Designing a minibinder for the ribosomal maturation protein DarP

How does a small protein grip a surface where oily patches lie among charges? The site on DarP, a dual-action ribosomal maturation protein from Pseudomonadota, is mostly helical, with leucines and alanines set between acidic, basic and other polar side chains. A binder has to cover nonpolar surface while finding partners for any polar groups it buries.

The target sequence is: MNNDQYDCYEGENEEDFGPSKSQIKREMEALQALGEQLIELPPGQLDKLPLGGRIKQEILECGRLKAREAIRRQKQLIGKLMRGEDADAVSQALKEFDTNSVEHARRLHLIERWRDRLLQEGKTALTEFINHYPEADVQQLRQAIRQAGKELQSQKNTGQHKKLFRLIKSIAETATGENGQVDRQSQPDGRTR

The starting binder, a helical design of 63 residues, is: MSYFLLDIEELEEAIRYLRRYFKRKGMPPTLLNVYSVMDAYFRKRGIDFTSRDFLNIYWAVVE

Computed backbone of the complex, before any changes:
Amino acid sequence: MNNDQYDCYEGENEEDFGPSKSQIKREMEALQALGEQLIELPPGQLDKLPLGGRIKQEILECGRLKAREAIRRQKQLIGKLMRGEDADAVSQALKEFDTNSVEHARRLHLIERWRDRLLQEGKTALTEFINHYPEADVQQLRQAIRQAGKELQSQKNTGQHKKLFRLIKSIAETATGENGQVDRQSQPDGRTR
Amino acid sequence: MSYFLLDIEELEEAIRYLRRYFKRKGMPPTLLNVYSVMDAYFRKRGIDFTSRDFLNIYWAVVE
């Protein structure tokens, strides 16, 4: 019971002759996740990544497939082919092309958080929002908050939550000089510079 | 088709956990290492994530 069982289980620790089955599975999952993001790239951006010609061809082919089973098989092939690529280098290069997308998503999450706070916390959140965005039209914002709160109570979709979201987004973008376009020159709300 | 499933609190908490994990262990935050630790973290909490969530966390952790 003692060391003989532990020796069996620990034989892989010190003399790493290869990855375990769990490590192989996680490697494939990580590579497949990266591949899924590559499949969604425009061809022009894909072409600029440090990828081999074969895997680029298979990624483009995936975008032409229509049958769900064929797409699933193609995604698995792409993940397998990623083993022959420098996945960390590809991931870092992808970040450079997808930076607007990532920063855009982060901003949308911030706007969603403000919307939820304005609906849940009332005057407290409104005061904090106006302190952060002093150029906001307070009366327009109050009206939008009331209408979205009314929509939530009635359980009817009248678009008021979307209207409130768009208003908050507009206020935040005007404060940073982002007039419907997000780029790296228009830095975020000053939290990180 | 790319989308985020995690809300901002789940995202920020995972990033903090992973940054602390890799600093404490002295382990390089490679794509594989981040995925492995992140997957275990979310699996224990019963939280699903997308490939977009993963890459977003990965980029934040390797900074």

Every structure and binding outcome here is a computed prediction, with no experiment behind it. Each variant makes swaps in the binder and is compared with the template, the best design up to that point.

1. What happens with F4I/L55I, in the binder's opening loop and third helix? Predicted affinity is higher, and this variant becomes the template. Position 4 has no lasting contact before or after, while I55 rests on the target's L34 and Q37 just as leucine did. The binder shifts, and its R52 stops lying against Q37. Isoleucine branches nearer the backbone and may fit this patch more snugly, but the contacts do not explain the gain.

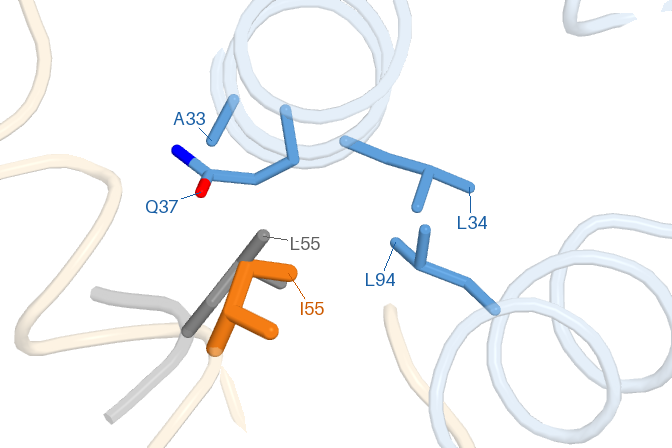
L55I beside target A33, L34, Q37 and L94, with the old side chain gray, the new one orange and target residues blue. These views use one predicted model apiece and draw its polar contacts as dashes; the text follows the consensus of the predictions, so the two can differ.

2. How does E9V/I15F, in the first helix, fare? It is predicted to bind worse and is dropped. E9 gives up a salt bridge with the target's R113, and valine lies against K162 and R166 instead. Where I15 only grazed target R106, phenylalanine meets H109 and E112. As the binder moves, its S2 and Y58 lose hydrogen bonds to target E40 and S91. The new nonpolar contacts apparently do not repay the polar ones lost.

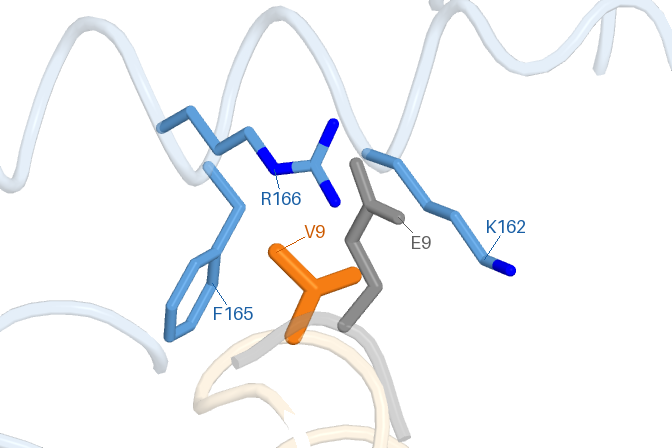
E9V near target K162, F165 and R166, with the old binder laid onto the new pose.

3. What if a hydroxyl comes off each of the second and third helices, through Y35F/S51A? Predicted affinity is far lower, so the template stands. Y35 lay across the target's R26, E29 and A30 and hydrogen-bonded to E29; S51 sat on A33 and hydrogen-bonded to E36 and Q37. The variant cannot be placed reliably on the target. Those hydroxyls may help hold the helices in register, though their separate shares are unknown.

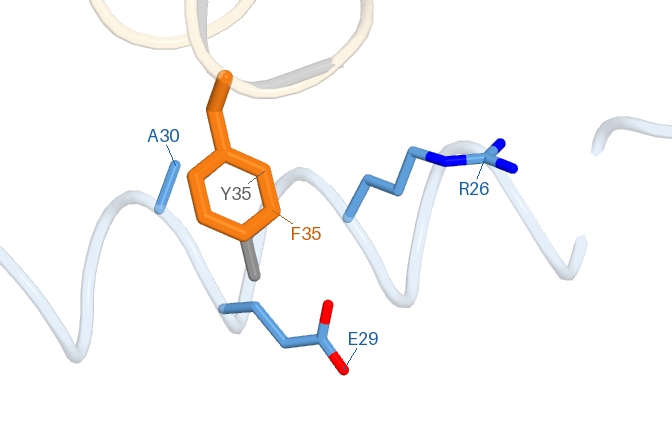
Y35F near target R26, E29 and A30, with the variant laid onto the earlier design's pose.

4. What comes of L32I/D39A, both in the second helix? This variant is predicted to bind better and takes over as the template. In a shifted pose, I32 keeps the contact with target E27 but not the one with target L31. D39 formed a salt bridge with the target's R26 while sitting close to the like charge of E29; alanine does neither. Relief of that repulsion may outweigh the lost bridge, although I32 could also contribute.

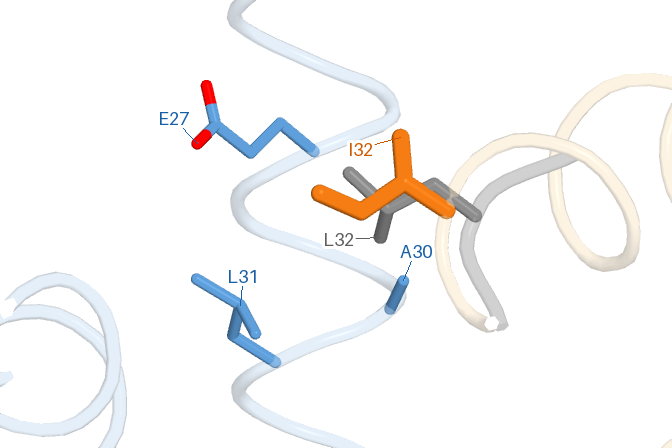
L32I beside target E27, A30 and L31.

5. Now add charges to the second and third helices: what does S36D/N56K do? Predicted affinity falls sharply, and both swaps are discarded. S36 rested against the target's R26, and N56 just brushed S101. Aspartate near arginine looks attractive on paper, yet no dependable binding arrangement emerges. Position 36 may want a small neutral side chain, or the lysine may be at fault.

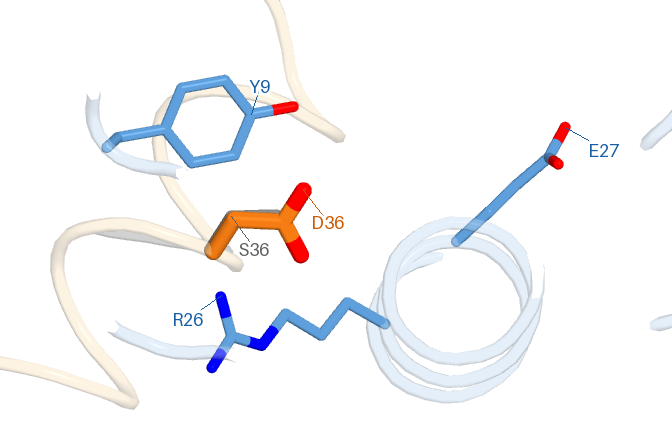
S36D near target Y9, R26 and E27, with the variant laid onto the earlier design's pose.

6. What about R52I/F54H, in the third helix? The pair is predicted to bind far worse, leaving the template unchanged. R52 offered a hydrogen bond to the target's Q37 and a salt bridge to D98, neither of which isoleucine can make. F54 covered target A30 and A33, whose methyl groups give polar histidine little in return. Either mismatch could explain why the variant's position is left uncertain.

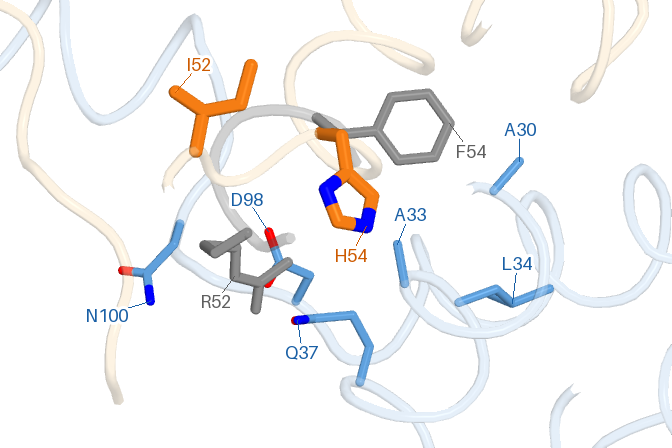
R52I/F54H near target A30, A33, L34, Q37 and D98, with the variant laid onto the earlier design's pose.

7. Where does Y35L/R52K lead, with a new side chain in each of the same two helices as the charge swaps above? Predicted affinity is much lower, and the template stays. Again the modelled placement is unreliable. Leucine lacks Y35's flat ring and its hydroxyl for target E29. Lysine keeps R52's charge, but lacks the reach and forked tip that probably let arginine serve target Q37 and D98 together.

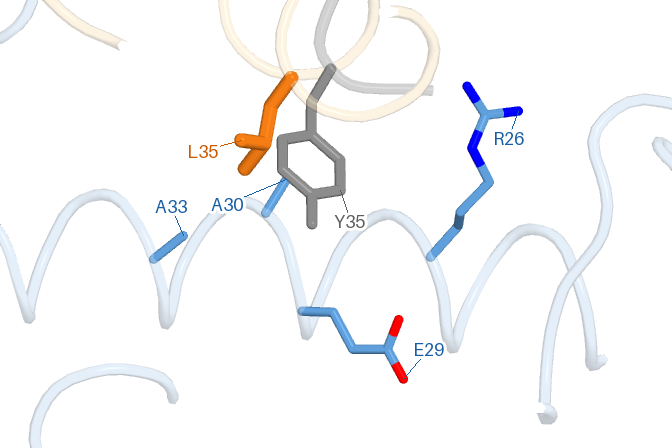
Y35L beside target R26, E29, A30 and A33.

8. What follows from M1A/Y58F, at the chain's start and in the third helix? Predicted affinity is about the same, and neither swap is kept. Residue 1 skims target E40 either way. F58 still lies against target S91, without tyrosine's hydrogen bonds to D88 and S91. The binder resettles: its S2 trades hydrogen bonding to E40 for simple contact, and W59 gains a hydrogen bond to S91. That new bond may help make the hydroxyl dispensable.

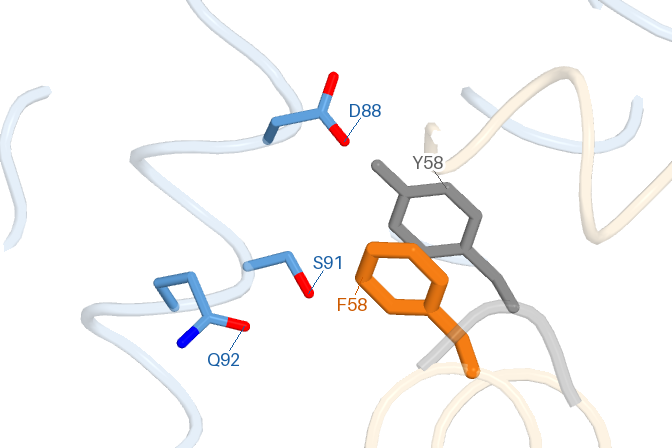
Y58F beside target D88, S91 and Q92.

9. What do larger rings in the first and second helices, I15W/S36Y, bring? The variant is predicted to bind much worse and is set aside. Position 15 stays clear of the target, while Y36 touches Q23 as well as R26. In the altered pose, binder R52 gains a salt bridge to E40 and W59 reaches V102, but S51 and Y58 lose hydrogen bonds to Q37 and S91. Bulk at 36 may push the binder off its seat.

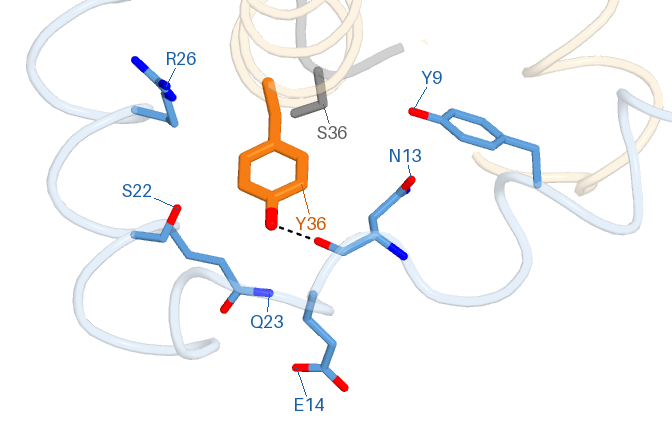
S36Y among target Y9, N13, E14, S22, Q23 and R26.

10. How do the neighbouring third-helix swaps S51H/R52K turn out? Predicted affinity is far lower, so the template remains. H51 hydrogen-bonds to the target's E29 and E36, where serine bonded to E36 and Q37. K52 holds Q37 but loses the D98 salt bridge. The shifted binder gains contacts with target A30, A33 and K95, yet its Y35 loses the bond to E29 and I55 leaves L34. Histidine may be competing with Y35 for the same glutamate.

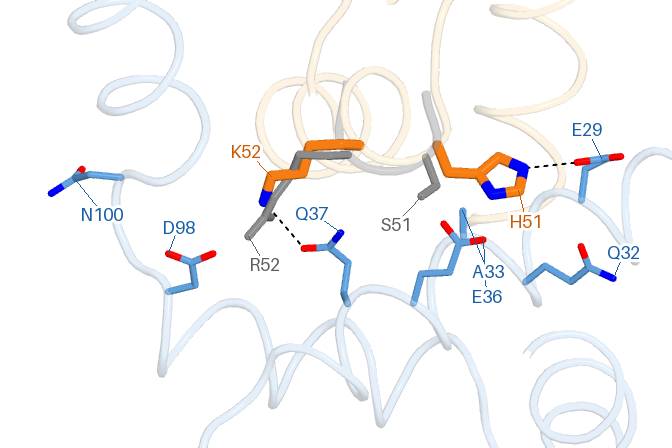
S51H/R52K among target E29, Q32, A33, E36, Q37, D98 and N100.

11. What is the effect of S2N/I15V, in the opening loop and first helix? Predicted affinity hardly moves, and the template is retained. N2 keeps the backbone hydrogen bond to target E40, loses serine's side-chain bond there, and bonds to Q37. Binder S51 meanwhile lets go of Q37, so the exchange may simply balance. Position 15 remains out of contact.

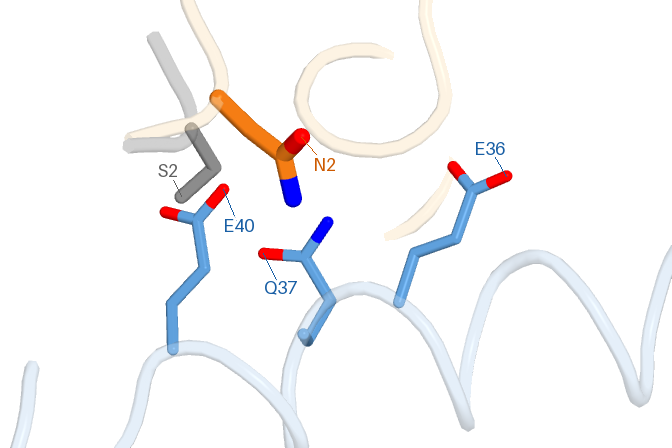
S2N beside target E36, Q37 and E40.

12. What happens when I8Y/N56Y puts tyrosines in the first and third helices? The result is predicted to bind better and becomes the template. I8 only grazed the target's H109, whereas Y8 lies on L108 and F165. N56 skimmed target S101, whereas Y56 rests on A105. The pose adjusts, costing binder Y58 its hydrogen bond to S91. Covering more nonpolar surface is a plausible source of the gain, though the swaps share the credit.

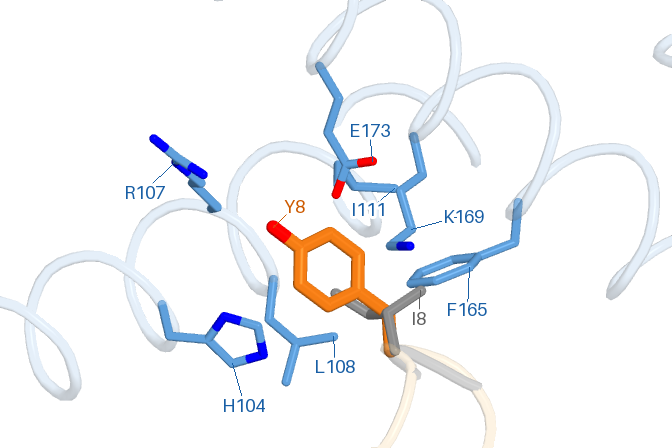
I8Y near target H104, L108, I111 and F165, with the old binder laid onto the new pose.

13. How about Y17M/M27Y, in the first helix and the loop after it? Predicted binding is essentially unchanged, and the swaps are not carried forward. Neither position holds a lasting contact with the target, before or after, so exchanging a ring and a flexible chain probably leaves the interface undisturbed.

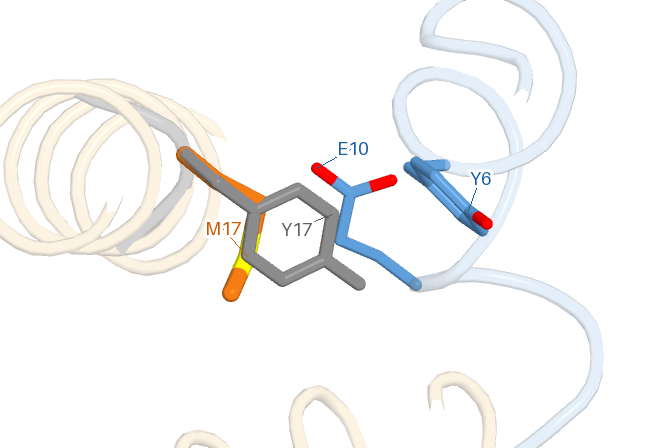
Y17M with target Y6 and E10, with the old binder laid onto the new pose.

14. What if I4F/Y8I restores the starting residues at those positions? Predicted affinity stays about level, and the template keeps I4 and Y8. The binder shifts, position 4 comes away from target H104, and position 8 leaves L108 and F165. Those contacts seem to matter less than their appearance suggests. This hints that Y56 supplied much of the earlier gain, without isolating it.

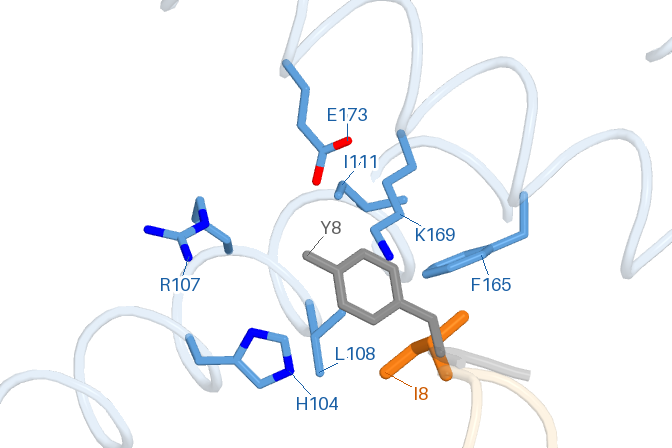
Y8I near target H104, R107, L108, I111, F165, K169 and E173.

15. What does Y8K/S51A do, in the first and third helices? It is predicted to bind worse and is not adopted. K8 abandons the target's L108 and F165, merely brushing R106 and T176. A51 still touches target A33 and E36 but cannot hydrogen-bond to E36 or Q37. A salt bridge from binder E63 to K95 appears as the pose shifts. Since leaving L108 and F165 was tolerated before, suspicion falls on the missing hydroxyl or on lysine's charge near arginine.

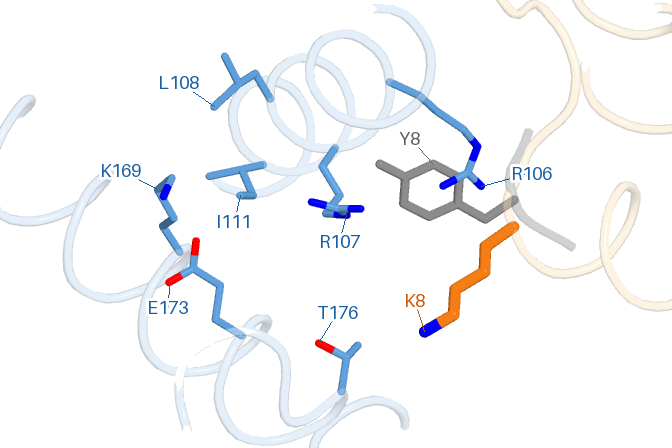
Y8K near target R106, R107, L108, I111, K169, E173 and T176.

16. Where do we land with R20Y/Y56H, also in the first and third helices? Predicted affinity is little changed, so the template holds. Position 20 stays off the target. In a shifted pose, H56 exchanges tyrosine's contact with target A105 for contact with V102 and a hydrogen bond to D98. Either ring seems able to find useful partners here.

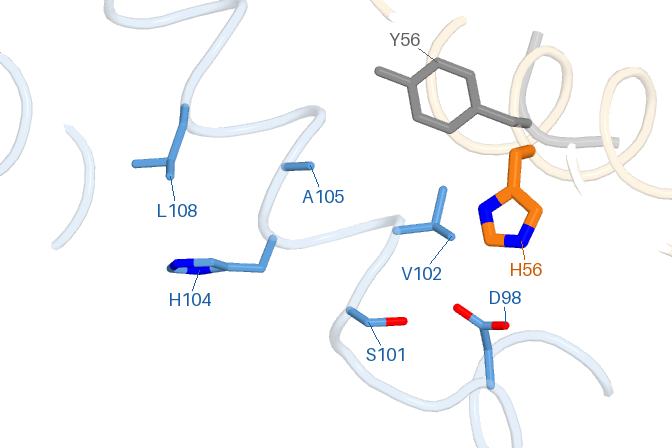
Y56H beside target D98, S101, V102, H104, A105 and L108.

17. What results from E9Y/W59N, again in the first and third helices? This variant is predicted to bind far worse and is discarded. Position 9 loses only a glancing touch on target K162. W59, however, spread over the target's L94, K95, D98 and S101 and hydrogen-bonded to the backbone of S91; asparagine reaches only K95. The shifted binder gains an E63 salt bridge to K95 but loses R52's bond to Q37. Removing tryptophan's broad ring is the likelier cause.

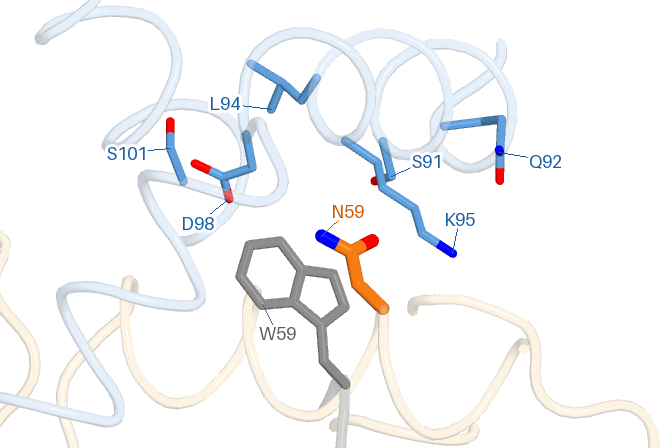
W59N beside target S91, Q92, L94, K95, D98 and S101.

18. What of I4F/R43E, in the opening loop and second helix? Predicted affinity is much the same, and the template is kept. F4 touches target H104, as isoleucine did. E43 turns a like-charge approach to the target's R26 into a salt bridge, and binder A39 moves against R26 too. Why this brings no gain is unclear; water may compete well for such a charge pair.

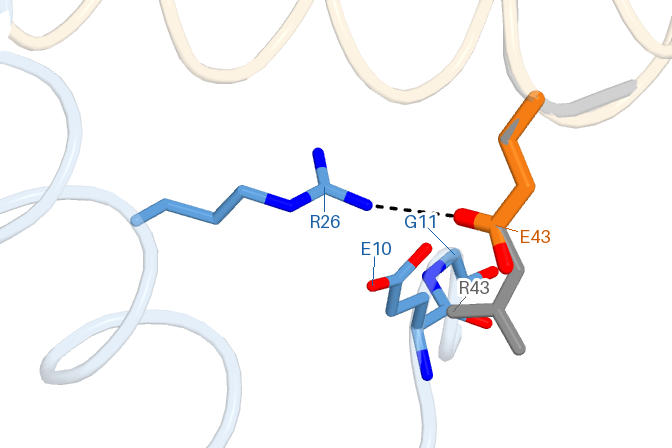
R43E near target E10, G11 and R26, with the old binder laid onto the new pose.

The best design overall is variant 12, which carries F4I/I8Y/L32I/D39A/L55I/N56Y. It is predicted to bind far better than the starting binder, and its interface is modelled with confidence.

Its sequence is: MSYILLDYEELEEAIRYLRRYFKRKGMPPTLINVYSVMAAYFRKRGIDFTSRDFIYIYWAVVE

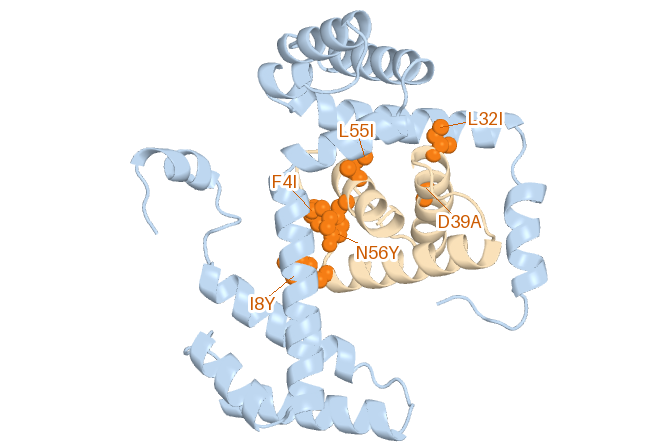
The final complex, with the target pale blue, the binder pale orange and side chains that differ from the start as orange spheres.

So what does DarP want from a binder? The predictions favor an interface carried by the third helix and supported by the second, though paired swaps make each assignment an inference. They favor nonpolar cover from binder F54 and I55 over the target's A30, A33 and L34, and a broad tryptophan at 59 against L94 and K95. Around these, they favor binder Y35 bonding to E29, a small hydroxyl at 51 for E36 and Q37, and arginine at 52 spanning Q37 and D98. A ring at 56, either tyrosine or histidine, suits the nearby helix, and alanine at 39 avoids placing an acid beside target E29.

The predictions leave latitude at binder positions 4, 17, 20, 27 and 43, and at 58 the hydroxyl appears optional. They argue against bulk or negative charge at 36, against shrinking W59, and against replacing Y35, S51 or R52, even with close chemical relatives.